Biochemist: A lysine sits between two acidic residues on this face of the target, a thioredoxin from an unclassified Alteromonas. How does our nanobody meet it?

Target sequence: MNLVPDDSHAGTTIAEPELVLLYFTAQWCAPCKQLGPSMSMLTEAYKAKVRVVKIDADEKFEMMRELGLRAIPALVLMHSDKRLDERIGLQSYNDLTQWLDSHIQLLKK

Starting nanobody: QVQLVESGGGLVQVGGSLRLSCVVSGSSTDLGLIGWYRQAPGKRREMVADILMTSRKYYAGSVKGRFTISRDNAKKTSYLQMNNVKPEDTGVYYCRLDGFDDYWGQGTQVTVSS

In silico complex, binder last:
Amino acid sequence: MNLVPDDSHAGTTIAEPELVLLYFTAQWCAPCKQLGPSMSMLTEAYKAKVRVVKIDADEKFEMMRELGLRAIPALVLMHSDKRLDERIGLQSYNDLTQWLDSHIQLLKK
Amino acid sequence: QVQLVESGGGLVQVGGSLRLSCVVSGSSTDLGLIGWYRQAPGKRREMVADILMTSRKYYAGSVKGRFTISRDNAKKTSYLQMNNVKPEDTGVYYCRLDGFDDYWGQGTQVTVSS
């Protein structure tokens, strides 16, 4: 009997999500505050398809520098380690859903 | 109900190594970004390293090349491998889970002796 060890199943609980949305914001940022409710709705609506990670820009200068981000609010869409797209500034909820849906459709293959 | 518990701190000689662990328990709905921070007495807390769920890593300049952050998603644990430690690395090390709510661990003391 050529058995593959089942430890891979026990240790492989979750594949990484295909899409991660980095949401850079700060308390001093008025357009970020305006975007907040839309981002809360977006996070809940897309929780099965996109992992939204809210990031305090005041605490993450090195990350923002590495990503080349010079303004907030900023949304960076990642697939694995690769940046697929980004949006800077205030966005409407409808624009955000259309934006995410277009990328999700492209990955269905 | 989310809790973060750091361990692995202690006394280490200059040039030595130490490995810190941070175990996350409770709700796991927002484990996208885990980070390590440190605070020396009389100084403000500073970022040390961050790791995304995609395994992308970010480091403060003062630790780059000496420290390595990693994570084990199955164990909900982040590790900070501290190599070639210096007196300036002395402080309390905290892990943080970033998200819509911030969660911090209690901290673990690292003391670098000469």

Structural biologist: Every structure and binding change here is a computed prediction, not an observation. Numbering is sequential along each chain, not by an antibody scheme. That lysine, target Lys60, forms salt bridges with binder Asp50 and Asp98 and a hydrogen bond with binder Tyr37. Nearby, the binder's CDR loops cover a hydrophobic patch that includes target Leu22, Val53, Ile55 and Met63.

Biochemist: Suppose we introduce Gly32Ser in CDR1. What happens to binding?

Structural biologist: Predicted binding stays put. Glycine grazes target Arg51 and Val53, while serine rests against Val53, and binder Met53 loses contact with target Glu16. A small side chain seems to fit without adding much. The starting design remains the parent, our best so far.

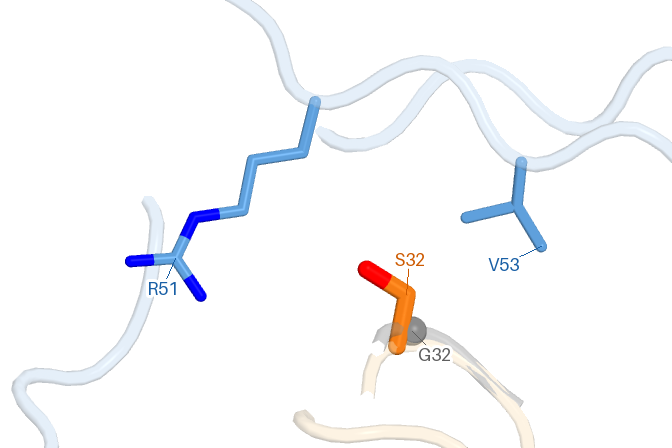
Gly32Ser beside target Arg51 and Val53, with the old side chain gray, the new one orange and target residues blue. These views use one predicted model apiece and draw its polar contacts as dashes; only those that persist from model to model count as bonds in the text.

Biochemist: Give a verdict on Asp50Ile in CDR2: tighter, looser or the same?

Structural biologist: Far looser, by prediction. Aspartate lies against target Met63 and pairs with Lys60. The candidate has no reliable pose, so I can't describe new contacts, but isoleucine probably leaves the lysine's charge poorly compensated. Aspartate stays.

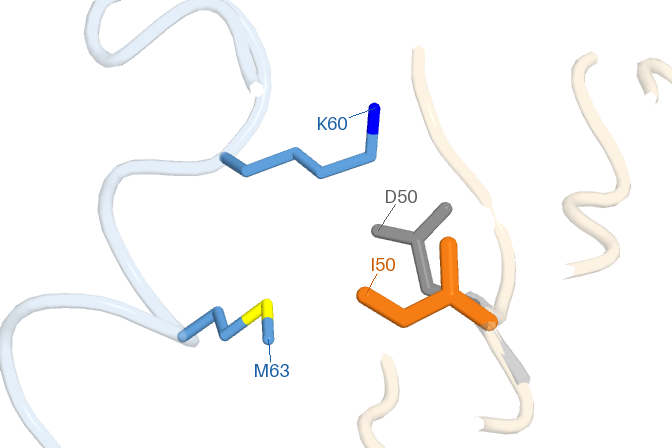
Asp50Ile with target Lys60 and Met63.

Biochemist: Should Phe100Leu in CDR3 be considered a downgrade from the parent?

Structural biologist: Yes, a predicted downgrade. Phenylalanine sits against target Thr43, Val52 and Lys54, whereas leucine only brushes Lys54. The binder shifts, bringing its Asp30 to target Arg51 and its Arg96 to target Asp56, without making up the loss. Leucine is probably too small for this spot, so phenylalanine stays.

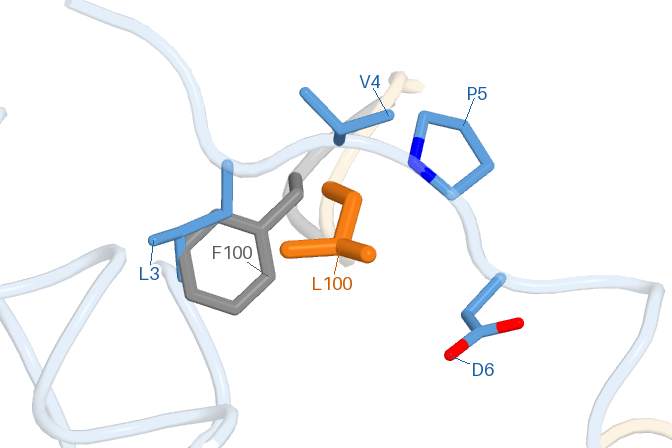
Phe100Leu, with the old binder laid onto the new pose and target Leu3, Val4, Pro5 and Asp6 drawn.

Biochemist: Should I expect Ser55Thr in CDR2 to leave binding intact, or change it?

Structural biologist: Expect a large change for the better. Serine hardly reaches target Asp81, but threonine presses against it and hydrogen-bonds through both side chain and backbone. As the pose shifts, binder Thr54 also bonds to Asp81, Met53 trades target Glu16 and Arg51 for Ser80, and binder Arg56 meets target Met78. Threonine's extra methyl may hold the hydroxyl and loop in a better orientation. This candidate becomes the parent.

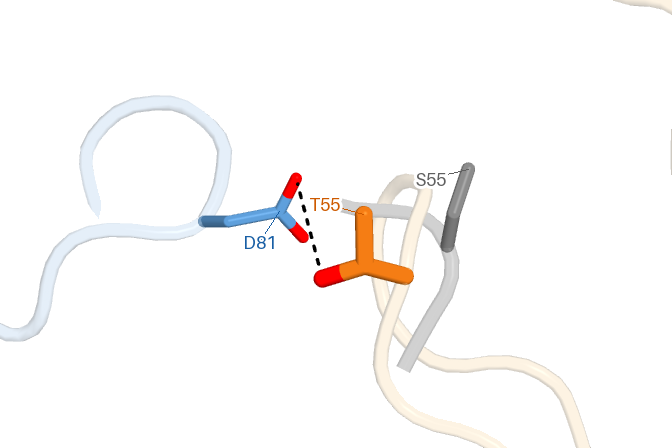
Ser55Thr and target Asp81, with the old binder laid onto the new pose.

Biochemist: What happens to binding with Asp30Ser in CDR1?

Structural biologist: Predicted binding increases. Aspartate has no lasting target contact, while serine hydrogen-bonds to target Glu16 and, through its backbone, to Arg51. A neutral hydroxyl probably suits the neighboring glutamate better than another negative charge. That appears to outweigh a few lost contacts, including binder Lys64's salt bridge with target Glu62. The swap carries forward.

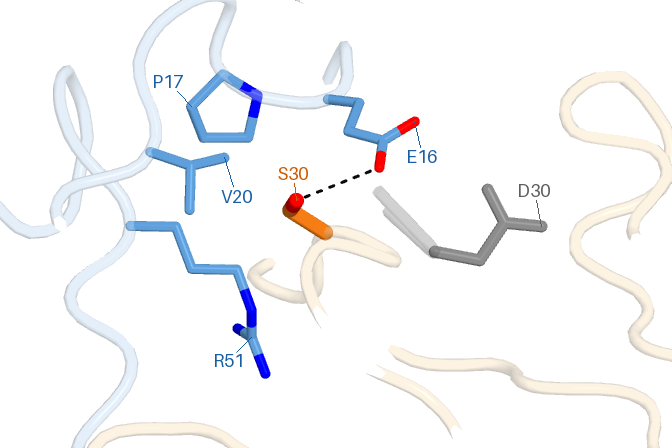
Asp30Ser near target Glu16, Pro17, Val20 and Arg51.

Biochemist: Your verdict on Leu31Phe in CDR1 together with Leu97Glu in CDR3?

Structural biologist: About the same, as modelled. The leucines only skim target Glu16 and Arg51, respectively. Phe31 meets target Pro17 and makes a backbone hydrogen bond to Arg51, with which Glu97 forms a salt bridge. These added contacts don't explain the flat result, and the swaps can't be judged separately. Neither is kept.

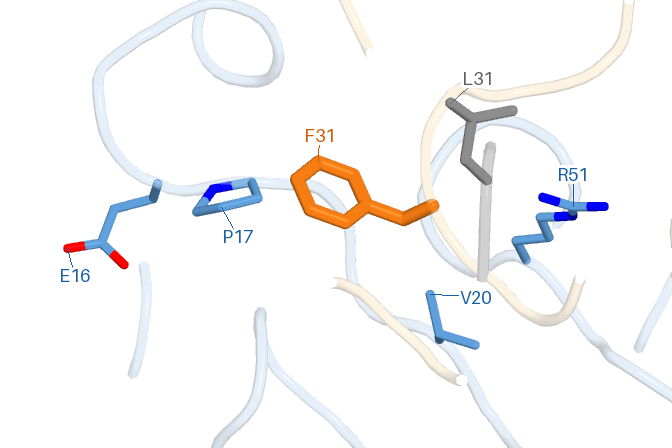
Leu31Phe near target Glu16, Pro17, Val20 and Arg51.

Biochemist: Is Asp98His with Phe100Trp, both in CDR3, a downgrade?

Structural biologist: No, a predicted upgrade. In this parent, binder Asp98 makes a backbone hydrogen bond to target Arg51, which histidine retains. Phe100 now lies among target Tyr23, Met39, Ser40, Thr43 and Lys54, its backbone bonded to that of Val52. Tryptophan keeps all that and also packs against Val52. Binder Thr29 gains a hydrogen bond to target Glu16, and Leu31 a backbone bond to Arg51. The larger ring may fill the site better, but neither swap can take the credit alone. Both enter the parent.

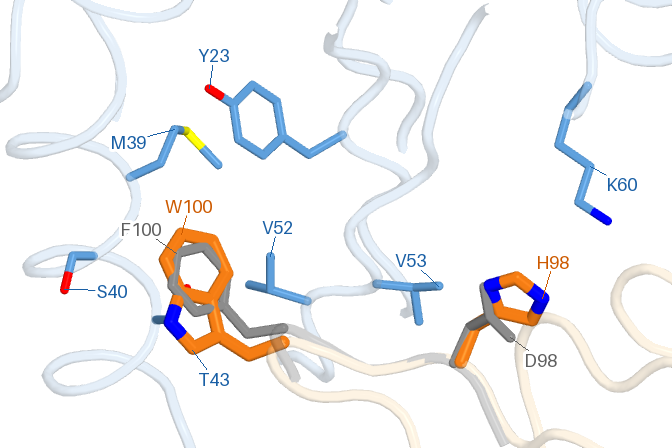
Asp98His and Phe100Trp with target Tyr23, Met39, Ser40, Thr43, Val52, Val53 and Lys60.

Biochemist: Does Thr54Arg in CDR2 leave binding intact?

Structural biologist: It does, in the prediction. Both residues bond to target Asp81 through their backbone, but arginine exchanges threonine's side-chain bond to Asp81 for one to Ser80. No salt bridge appears despite the new charge. It looks like an even trade, and threonine stays.

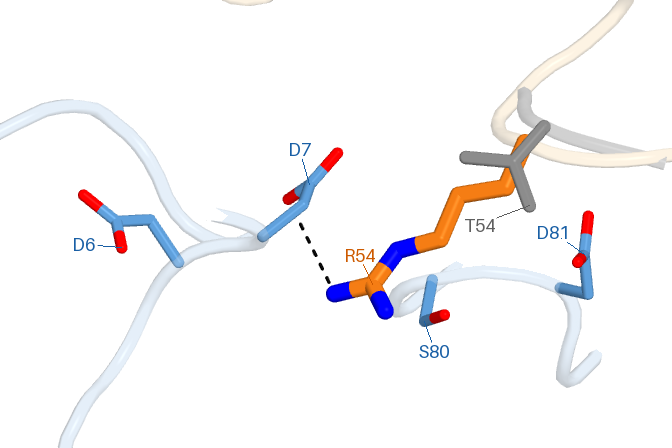
Thr54Arg near target Asp6, Asp7, Ser80 and Asp81.

Biochemist: What happens if we combine Leu33Trp in CDR1 with Arg96His in CDR3?

Structural biologist: Predicted binding decreases sharply. Leucine nestles against target Ile55 and Met63; tryptophan leaves Ile55 and contacts Val53, Lys60 and Met63. Histidine finds no steady partner, giving up arginine's salt bridge with target Glu59. The pose moves, and CDR1 loses its bonds to target Glu16 and Arg51. Crowding by tryptophan is plausible, though this pair can't establish it. We keep the parent.

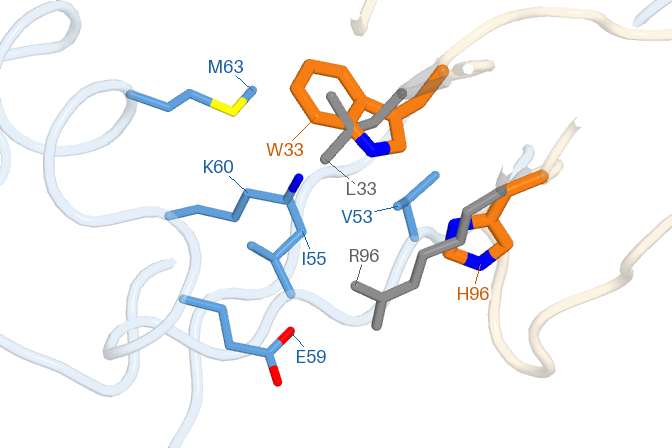
Leu33Trp and Arg96His with target Val53, Ile55, Glu59, Lys60 and Met63.

Biochemist: Tighter, looser or the same for His98Thr in CDR3?

Structural biologist: The same, as computed. Threonine preserves the backbone bond to target Arg51 and adds contact with Val53, while binder Thr29 lets go of target Glu16. Aspartate, histidine and threonine all make that bond, suggesting this position works mainly through its backbone. Histidine stays.

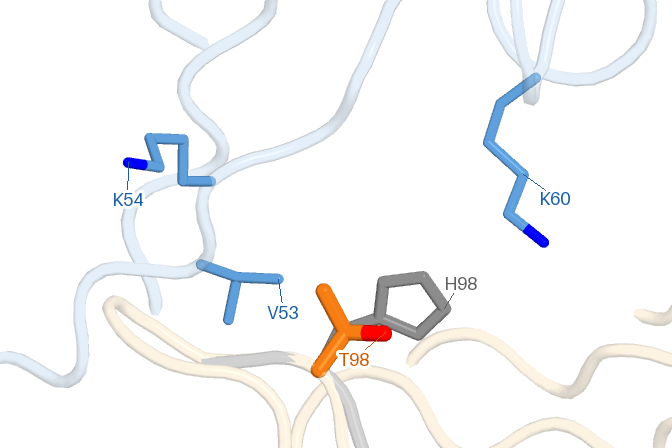
His98Thr near target Val53, Lys54 and Lys60.

Biochemist: Would Tyr58Val in CDR2 count as a downgrade?

Structural biologist: No, essentially a lateral move in the model. Tyrosine covers target Glu62, Met63 and Glu66 and hydrogen-bonds to Glu66. Valine reaches only the first two. Other contacts rearrange: binder Tyr37 gains a bond to target Glu59, while binder Arg56 loses one to Asp81's backbone. The Glu66 contact seems dispensable, but the parent stands.

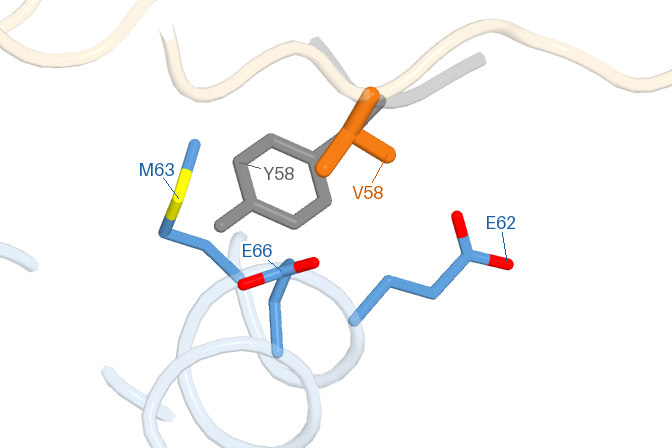
Tyr58Val with target Glu62, Met63 and Glu66.

Biochemist: Should I expect Tyr58Leu to change binding?

Structural biologist: Expect it to stay intact. Like valine, leucine keeps target Glu62 and Met63 and gives up Glu66, with the same gain at binder Tyr37 and loss at Arg56. A longer aliphatic side chain apparently adds nothing, so tyrosine stays.

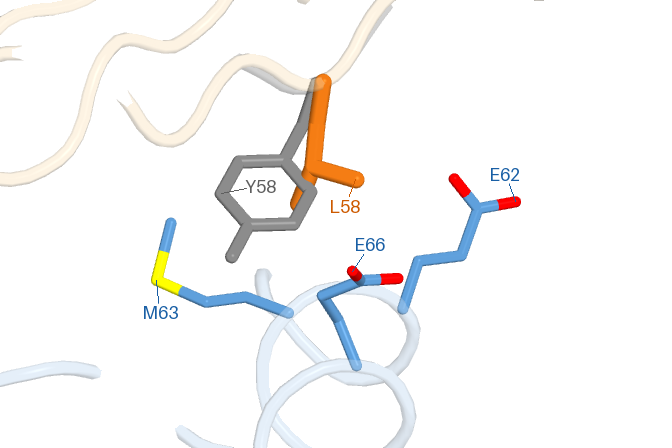
Tyr58Leu with target Glu62, Met63 and Glu66.

Biochemist: What does Gly99Ile in CDR3 do to binding?

Structural biologist: Predicted binding holds steady. Glycine's backbone pairs with that of target Lys54, and isoleucine preserves this bond. It also leans on target Arg51, but binder His98 loses its bond to that arginine. The two effects may cancel, and glycine remains.

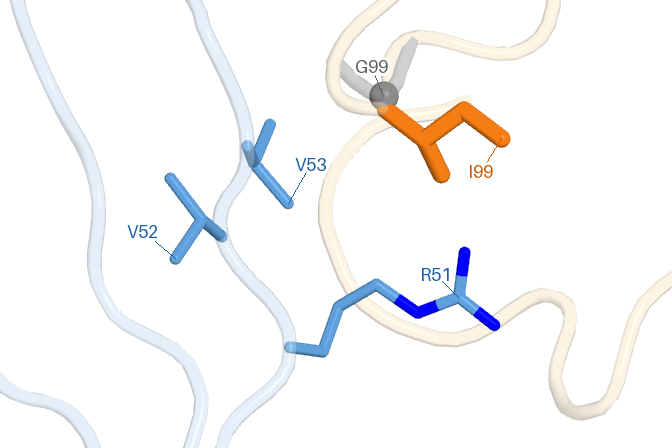
Gly99Ile near target Arg51, Val52 and Val53.

Biochemist: And the verdict on Leu33Phe in CDR1?

Structural biologist: The same, by prediction. Phenylalanine retains leucine's contacts with target Ile55 and Met63 and adds Val53 and Lys60. Binder Tyr37 picks up target Glu59, while Thr29 loses Glu16. The patch seems to accept a ring this size without rewarding it. Leucine stays.

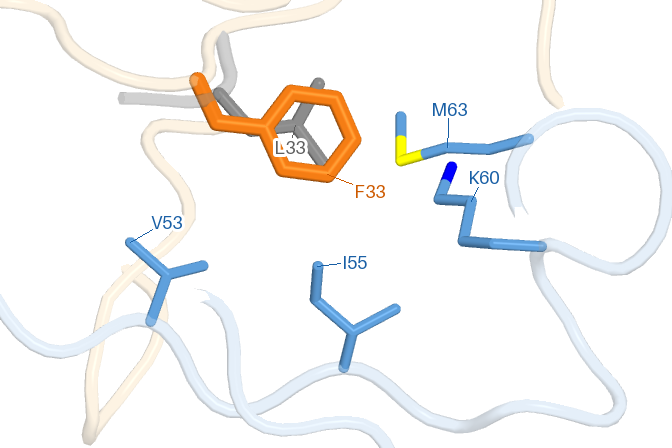
Leu33Phe with target Val53, Ile55, Lys60 and Met63, the old binder laid onto the new pose.

Biochemist: Is Leu97Ile in CDR3 a step down from the parent?

Structural biologist: No, the model makes it a sideways step. Both isomers merely graze target Arg51, so moving the branch point probably has little to act on. The parent is unchanged.

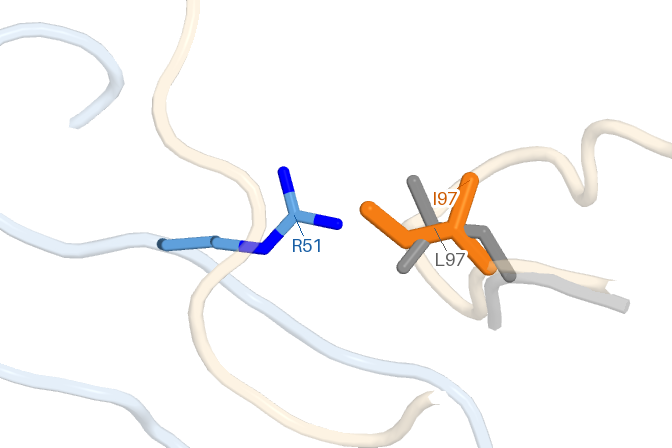
Leu97Ile beside target Arg51.

Biochemist: Will Tyr58Phe in CDR2 leave binding intact, or change it?

Structural biologist: It is predicted to leave it intact. The ring still covers target Glu62, Met63 and Glu66, but without the hydroxyl it cannot bond to Glu66. Binder Tyr37 again finds target Glu59, as it does with valine and leucine, which may compensate. We keep tyrosine.

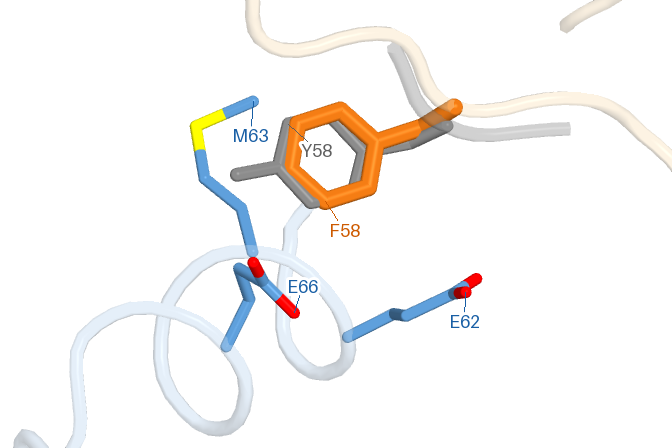
Tyr58Phe with target Glu62, Met63 and Glu66.

Biochemist: Suppose we introduce Arg96Ala in CDR3. What happens?

Structural biologist: Computed binding stays put. Alanine makes no lasting contact, so the salt bridge with target Glu59 disappears, but so does a positive charge close to target Lys60. Attraction and repulsion may roughly balance. Losing that bridge therefore seems insufficient to explain the Leu33Trp and Arg96His result, which points toward tryptophan without clearing histidine. Arginine stays.

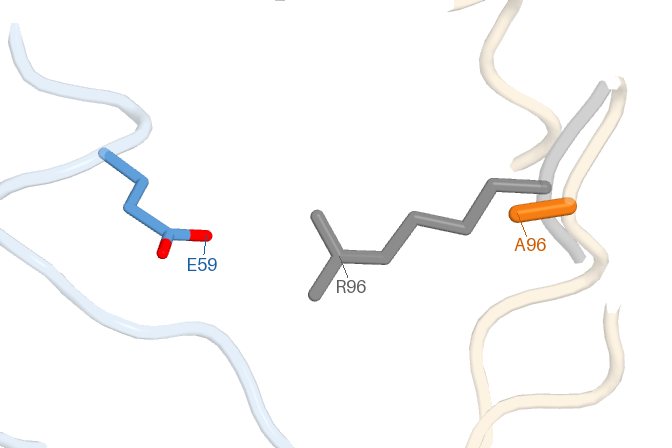
Arg96Ala beside target Glu59.

Biochemist: Tighter, looser or the same with Thr29Leu in CDR1?

Structural biologist: The same, as predicted. Threonine touches and hydrogen-bonds to target Glu16, whereas leucine rests on Arg51. Several candidates lose that Glu16 bond with no net predicted cost, so it probably contributes little. Threonine remains.

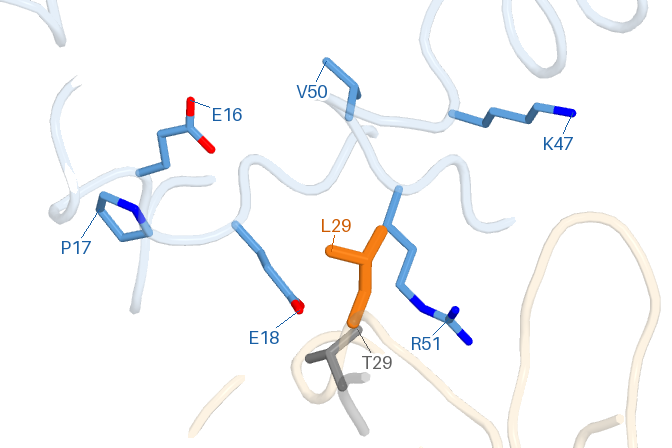
Thr29Leu near target Glu16, Pro17, Glu18, Lys47, Val50 and Arg51.

Biochemist: Which design comes out best overall?

Structural biologist: The one carrying Asp30Ser, Ser55Thr, Asp98His and Phe100Trp. It is predicted to bind far better than the start, with a confidently modelled interface.

Final nanobody: QVQLVESGGGLVQVGGSLRLSCVVSGSSTSLGLIGWYRQAPGKRREMVADILMTTRKYYAGSVKGRFTISRDNAKKTSYLQMNNVKPEDTGVYYCRLHGWDDYWGQGTQVTVSS

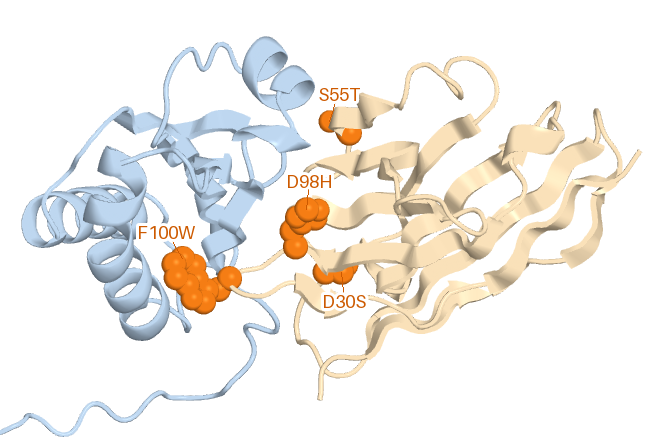
The whole final complex, with the target pale blue, the binder pale orange and side chains that differ from the start as orange spheres.

Biochemist: So what does this target want from a binder?

Structural biologist: The predictions favor three anchors: aspartate at binder position 50 to pair with target Lys60, threonine at 55 to bond with target Asp81, and a large aromatic at 100 against target Tyr23, Met39, Ser40, Thr43, Val52 and Lys54. Around them, CDR3 makes backbone bonds along the target strand from Arg51 to Lys54, and leucine or phenylalanine at binder position 33 covers target Ile55 and Met63.

They also favor serine over aspartate at binder position 30, near target Glu16, although serine's own bonds don't persist in the final model. Binder positions 29, 32, 54, 58 and 96 through 99 each tolerate at least one alternative, and extra contacts there don't guarantee a gain. What the predictions disfavor is replacing the acid at 50 with a hydrophobic residue, shrinking the ring at 100 to leucine, and combining tryptophan at 33 with histidine at 96.